# Side-chain replacements in a minibinder against Plant SNARE 13-like

The helical surface of Plant SNARE 13-like poses a problem of mixed chemistry. Leucine, alanine and aromatic side chains lie among serines, threonines and charged groups, so a binder must cover nonpolar surface while accommodating polar neighbors that could otherwise bond to water. The target comes from flowering plants (Mesangiospermae), and the sequence shown may be a single domain. All structures and binding effects described here are computed, and none is measured.

Target sequence: MASELQMSPQLEQIDGEIHDNFRALANGFQKLDKIKDPNRQSKQLEELTGKMRECKRLIKEFDRELKDEESGNSPEINKQLNERKQSLIKELNSYVALRKTYMSSLGNKRVELFDMGPGGSDPAAEDNVQMASCEI

Starting minibinder, 83 residues: SEMSPENRRERVRVAIRIGRIMIAIVRRRQRSGLSSPRLQRLVREYARALEALEAGENPEESLAALERIQQQIVDEQERIASQ

Modelled complex:
């Protein structure tokens, strides 16, 4: 029998919701690059940012559930679940990087036309789960 | 490698999908004039690491390279934007 990651129904539910959001993020960034209207660009970017925040919340939930289940799992299962968690974090960080890439291009153009004052992403941490490299 | 084969395969699939999006966005922005010699080199290195990953060459090293270069691309674009 091939070895595959076994997740509880609770973890599978959370994981599925995260992947739904990841699909929406990938599709949304592909579409974003084709939008020329600044108002539509801003609305799309706000929607994608909201999905990133939802992914961050869901990854926190995944981590809490993983920890609740740890004592009932073998060490090998726990190792695989932690690897899964790290993969989810790395994927979210890649979407954060895509957002920053897009914002830098927009900011350069918009600063010259629309001087909005000191702008950019809020530097305050939005997530206290201590995900090593998750930024929004 | 410490990663399970199933996790590695998923990480590879995801990295390829995202890497293709990243390259498309960055190259399009470069054609709009937002570029530098350093950014051009970083994009080439990123594309090379992505090709290695697609070919199945040293997947853990390629994944790590993509992650590292991704951050360097972000940093360089922010530097260009702040000129």

The binder meets the target mainly through its first and third helices. Each design is made from, and compared with, the reference, meaning the best design so far, initially the starting sequence. Replacements always refer to the binder.

## 1. R29L

With R29L, predicted affinity is essentially unchanged. In helix 1, the arginine hydrogen-bonds to target Y102 and rests against Y102 and S105, but lies near the like charge of target K109. Leucine contacts target S104 and S105 instead. Losing the bond may offset relief from repulsion, or neither may matter much. The reference keeps R29.

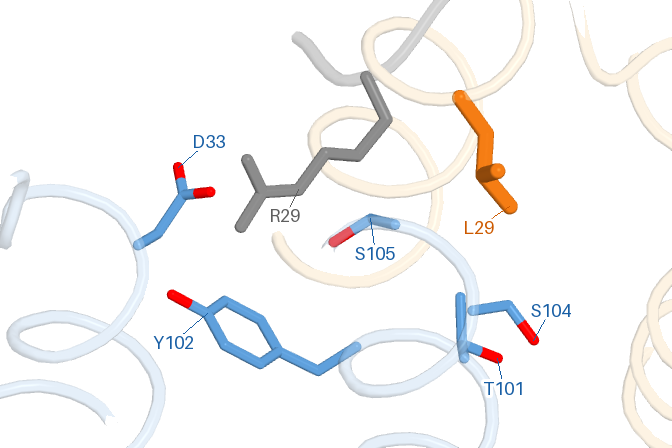
R29L is shown near target Y102, S104 and S105, with the old side chain gray, the new one orange and target residues blue. Throughout, dashed lines are the polar contacts of just the one model drawn; the description keeps to bonds found in a majority of the models.

## 2. E6Q+M22F+S32T

Predicted affinity falls with E6Q+M22F+S32T, and the set is dropped. Within helix 1, Q6 gains contact with target E4, while position 32 has no stable partner before or after. M22 lies against target L98 and T101, whereas phenylalanine covers A97 and L98. Binder Q70 also loses its hydrogen bond to target S94. A rigid ring may fit less well than flexible methionine, although its effect is not isolated.

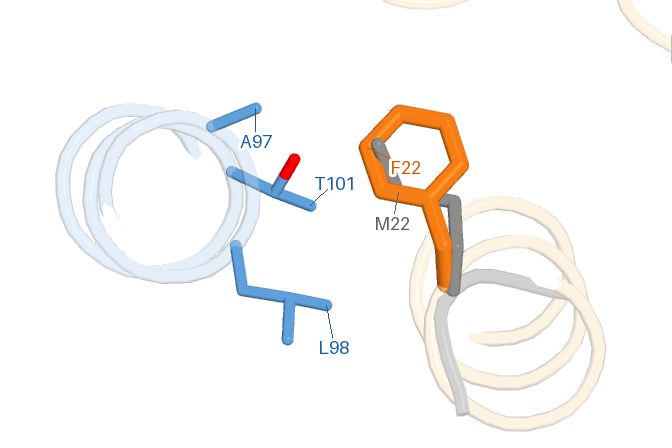
M22F is shown with target A97, L98 and T101.

## 3. Q77V

Q77V has a positive predicted effect and is carried forward as the new reference. The helix 3 glutamine touches and hydrogen-bonds to target T101; valine sits against target S104, and binder I21 gains contact with target F29. The glutamine's bond is evidently dispensable. A compact nonpolar group may cost less to bury than a flexible amide that must shed water.

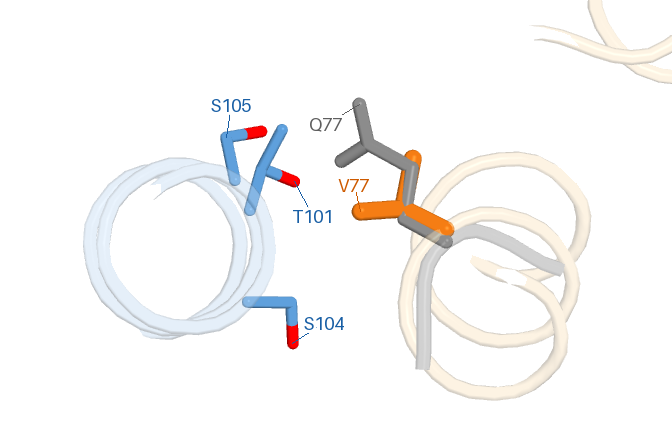
Q77V is shown with target T101, S104 and S105.

## 4. E2S

E2S leaves predicted affinity about level, so E2 stays. In the binder's N-terminal loop, both glutamate and serine only graze target E83. Removing a negative charge near another might seem useful, but the residues are probably too loosely associated for it to matter.

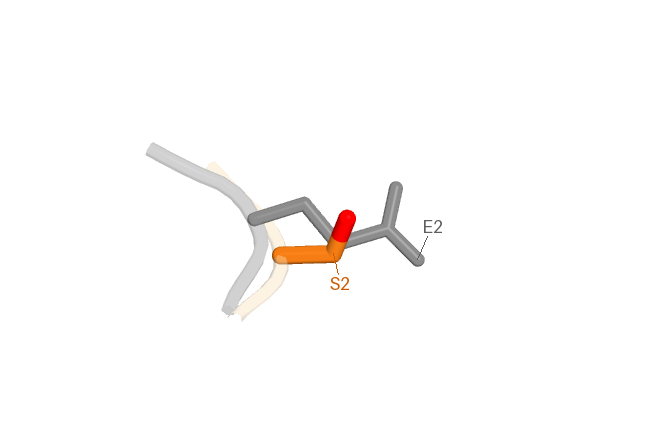
E2S is shown with no target residue near enough to be drawn.

## 5. V26K+Q70K+E78D

For V26K+Q70K+E78D, predicted affinity is much lower, and none is retained. In helix 1, V26 scarcely reaches target T101, while lysine lies against it and hydrogen-bonds to target S104. In helix 3, K70 preserves the glutamine's contacts with target S94 and A97, and D78 forms a salt bridge to target K100 that glutamate lacks.

However, binder E67 loses its salt bridge to target K90, and binder S4 and N7 lose hydrogen bonds. Partly burying the new lysines may cost more than the added bonds repay, though no single replacement can be blamed.

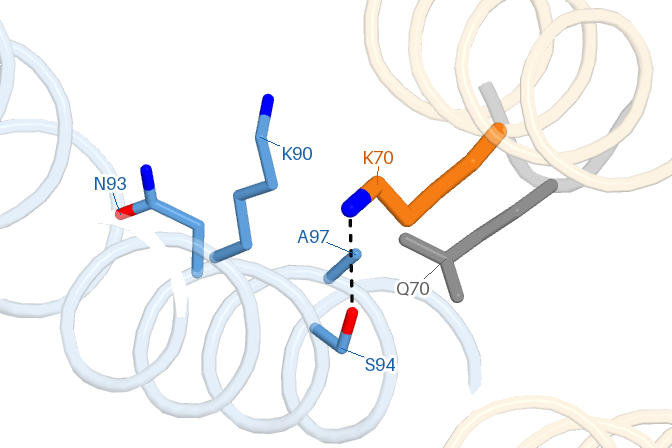
Q70K is shown with target K90, N93, S94 and A97.

## 6. P5K+R17H+E67D

The predicted effect of P5K+R17H+E67D is negative, and the reference stands. Position 5, at the start of helix 1, remains without a steady partner. Further along, R17 rests on target A26, which the shorter histidine hardly reaches. D67 in helix 3 keeps the salt bridge to target K90, while binder S4 and N7 lose hydrogen bonds. Reduced coverage of A26 is one possible cause among these changes.

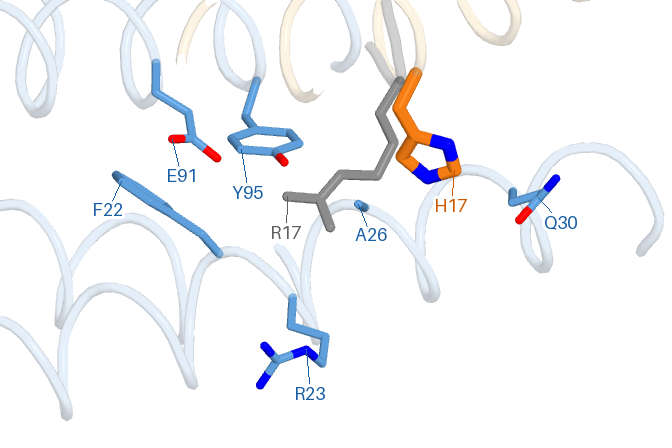
R17H is shown with target F22, R23, A26 and Q30.

## 7. E78Q

Predicted affinity holds steady with E78Q, which is not kept. Both side chains only brush target K100 and S104 from helix 3, and binder V77 loses contact with S104. The negative charge at position 78 appears to contribute little, despite the nearby lysine.

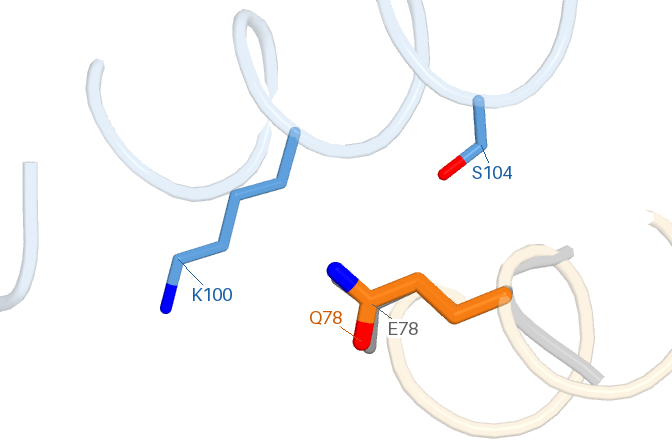
E78Q is shown with target K100 and S104.

## 8. I25L

I25L makes no clear difference to predicted affinity, and isoleucine remains. The helix 1 side chain shifts from target D33 to T101 and Y102, while binder R28 gains packing against D33. The two isomers seem to offer comparable nonpolar coverage through different partners.

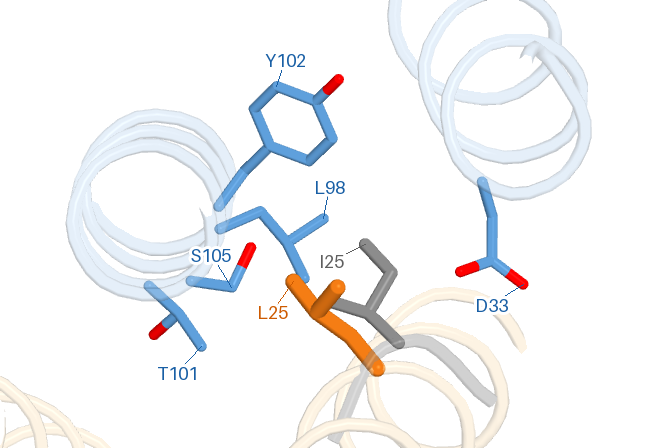
I25L is shown with target D33, T101 and Y102.

## 9. R17F+R28T+V77P

Predicted affinity decreases sharply with R17F+R28T+V77P, so all three are discarded. In helix 1, F17 keeps the contact with target A26. T28 hydrogen-bonds to target D33 but cannot reproduce the arginine's salt bridge. P77, like valine, touches target S104, yet proline lacks a backbone NH and could distort helix 3. Either the lost charge pair or helix strain could contribute, and this design does not separate them from R17F.

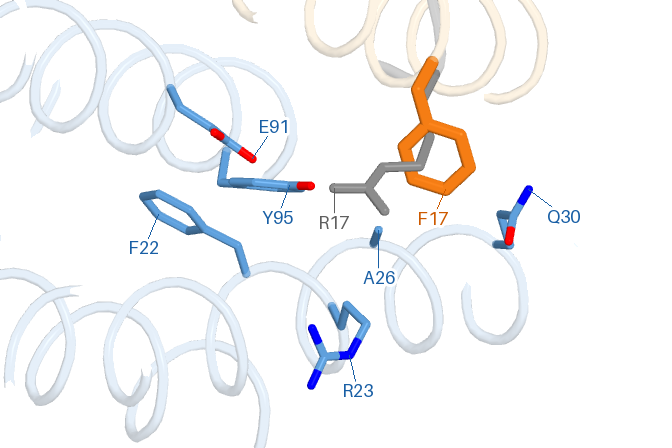
R17F is shown with target F22, R23, A26 and Q30.

## 10. P5R

The predicted effect of P5R is neutral, and proline stays. Neither residue engages the target steadily from the start of helix 1. Elsewhere, binder M3 contacts target L5 and binder E10 pairs with target R84, while binder S4 and N7 lose hydrogen bonds. This end of the binder seems able to exchange contacts at little cost.

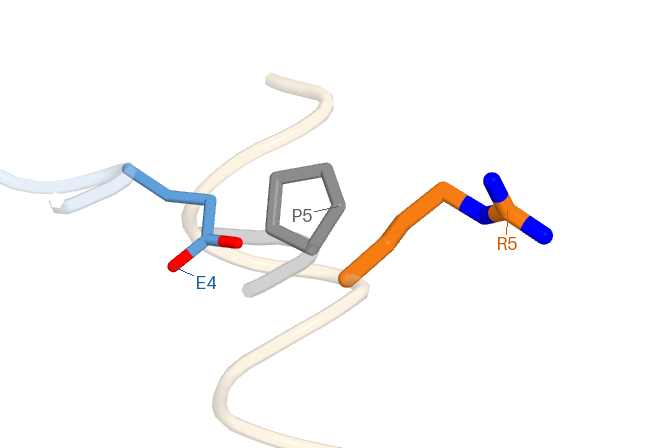
P5R is shown with target E4.

## 11. R29D

With R29D, predicted affinity barely moves, and the replacement is not adopted. Aspartate hydrogen-bonds to target S105, which the reference arginine simply rests against. Since positive, negative and nonpolar side chains now give similar results, this helix 1 position appears to have little charge preference.

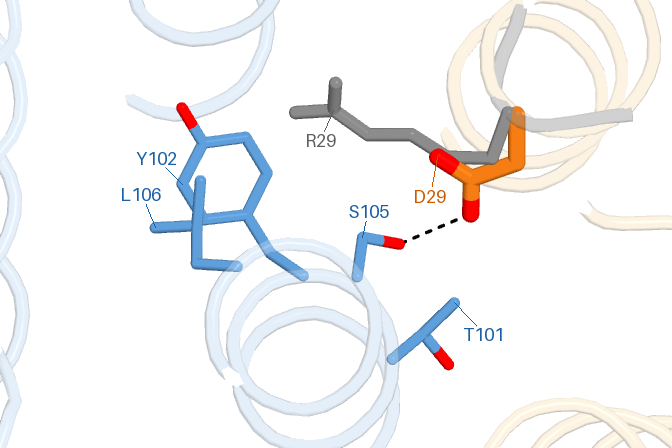
R29D is shown with target Y102, S105 and L106.

## 12. S4L

Predicted affinity is similar after S4L, so serine is retained. The loop gives up a backbone hydrogen bond to target E83, and leucine settles against target E4, L5 and Q80. Binder N7 also loses its bond to target S87. The added packing may merely compensate for these losses.

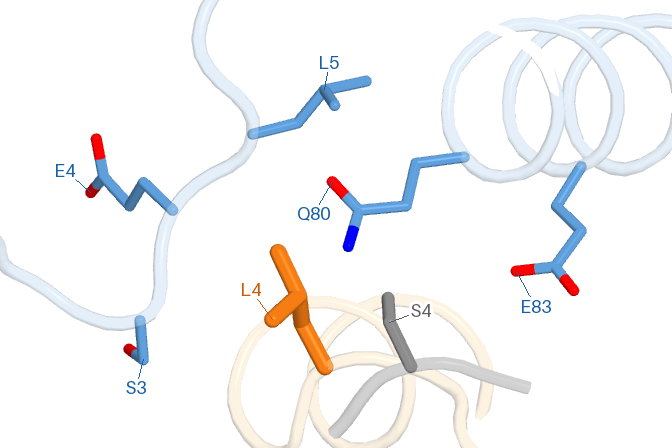
S4L is shown with target E4, L5, Q80 and E83.

## 13. E78R

E78R neither raises nor lowers predicted affinity appreciably, and E78 stays. Glutamate skims target K100 and S104, and arginine skims only S104. Tolerance of charge reversal agrees with design 7 and suggests that this helix 3 side chain faces mostly solvent.

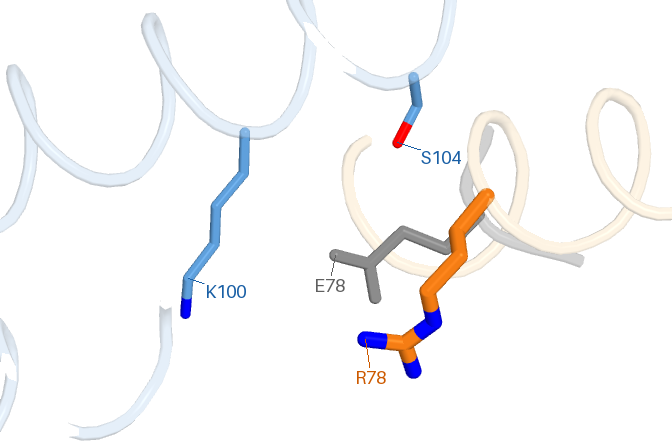
E78R is shown with target K100 and S104.

## 14. E2F

For E2F, predicted affinity is again comparable, and the reference is unchanged. Glutamate has only marginal contact with target E83, and phenylalanine with K79 and E83. A hydrophobic ring helps when it can be buried, and this loop position apparently offers no pocket.

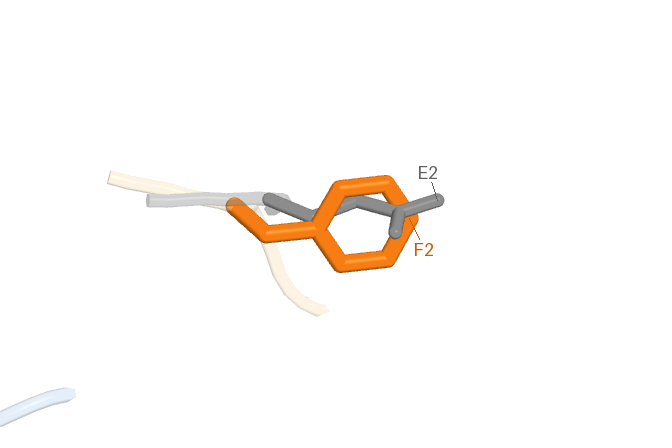
E2F is shown without target residues, as none lies close enough.

## 15. E6A+N7V+V14A

Predicted affinity rises with E6A+N7V+V14A, which joins Q77V in the new reference. All three lie in helix 1. A6 rests against target E4, which glutamate hardly touches, and binder R9 gains a salt bridge to E4. V7 trades the asparagine's hydrogen bond to target S87 for packing on E83 and R84. A14 preserves the valine's contact with target E91.

Removing a negative charge near target E4 may ease the new pairing, valine can cover the aliphatic stems of charged residues, and alanine favors helix formation. The benefit can be assigned only to the set.

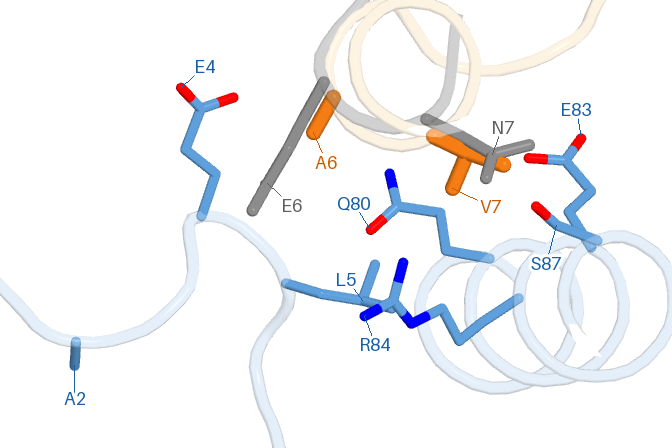
N7V and E6A are shown with target E4, E83, R84 and S87.

## 16. M22Y+V77F+E78L

M22Y+V77F+E78L has a strongly negative predicted effect and is dropped. Tyrosine keeps contact with target L98 and hydrogen-bonds to T101, but lacks the methionine's packing on A97 and T101. F77 touches target T101, as valine does in the current reference, and L78 remains peripheral. Binder I18 and I21 lose contact with target L98, although binder I25 gains it, and binder R17 leaves target A26. Two large rings around T101 may crowd the interface and displace helix 1, but their separate effects are unknown.

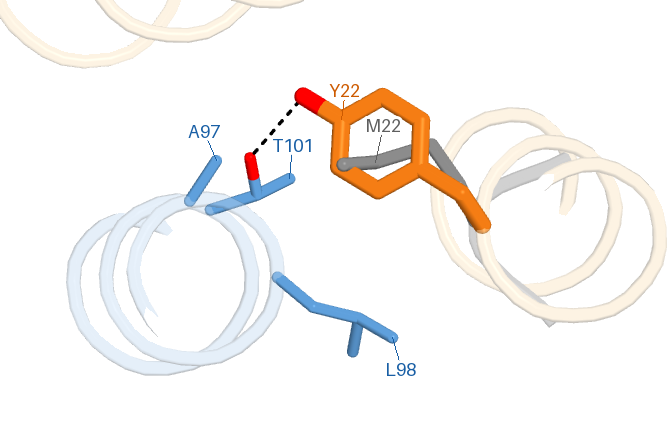
M22Y is shown with target A97, L98 and T101.

## 17. E2S

On the updated reference, E2S produces no appreciable change in predicted affinity and is not kept. Here E2 makes a backbone hydrogen bond to target K79, whereas serine only skirts K79 and E83. That loop bond seems to be worth little.

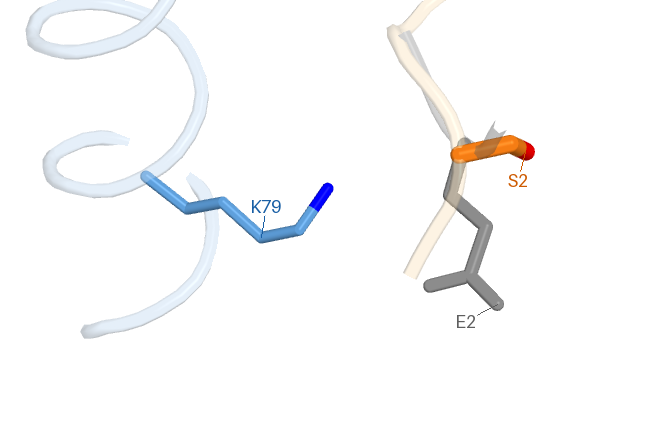
E2S is shown with target K79.

## The final design and what the target favors

The best design is design 15, carrying E6A+N7V+V14A+Q77V. Its predicted affinity is higher than that of the starting sequence, and its interface is modelled with confidence.

Final sequence: SEMSPAVRRERVRAAIRIGRIMIAIVRRRQRSGLSSPRLQRLVREYARALEALEAGENPEESLAALERIQQQIVDEVERIASQ

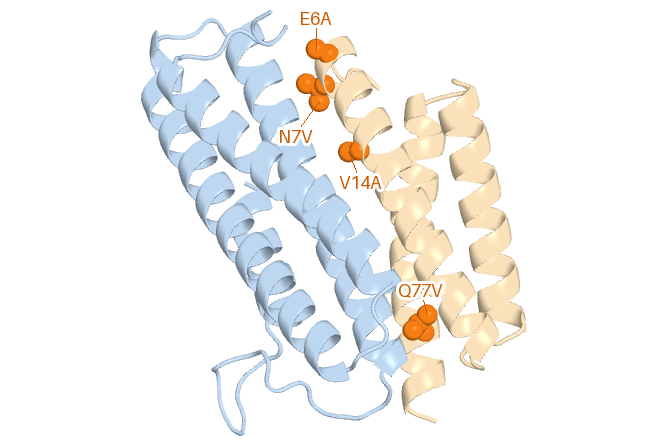
The whole final complex is shown with the target pale blue, the binder pale orange and side chains that differ from the start as orange spheres.

The predictions favor an aliphatic center. Binder I18, I21 and M22 converge on target L98, with I21 also reaching F29, while binder V74, V77 and A81 follow target A97, K100, T101 and S104. Valine in place of glutamine at binder position 77 is the only gain isolated to one replacement; I18, I21, V74 and A81 are never varied, so their importance is inferred from contacts. Small nonpolar residues at binder positions 6, 7 and 14 are favored as a group.

Around this center, the favored design keeps binder R17 on target A26, R28 near D33, Q70 bonded to S94 and E67 paired with K90. Binder positions 2, 4, 5, 29 and 78 tolerate the single replacements tried, and position 25 accepts leucine or isoleucine. The predictions argue for avoiding aromatic rings at binder positions 22 and 77, proline at 77, lysines at 26 and 70, and shorter or uncharged substitutes for arginines 17 and 28, although each of these cautions rests on combined replacements. Overall, they favor close nonpolar fit over the mere addition of hydrogen bonds or salt bridges.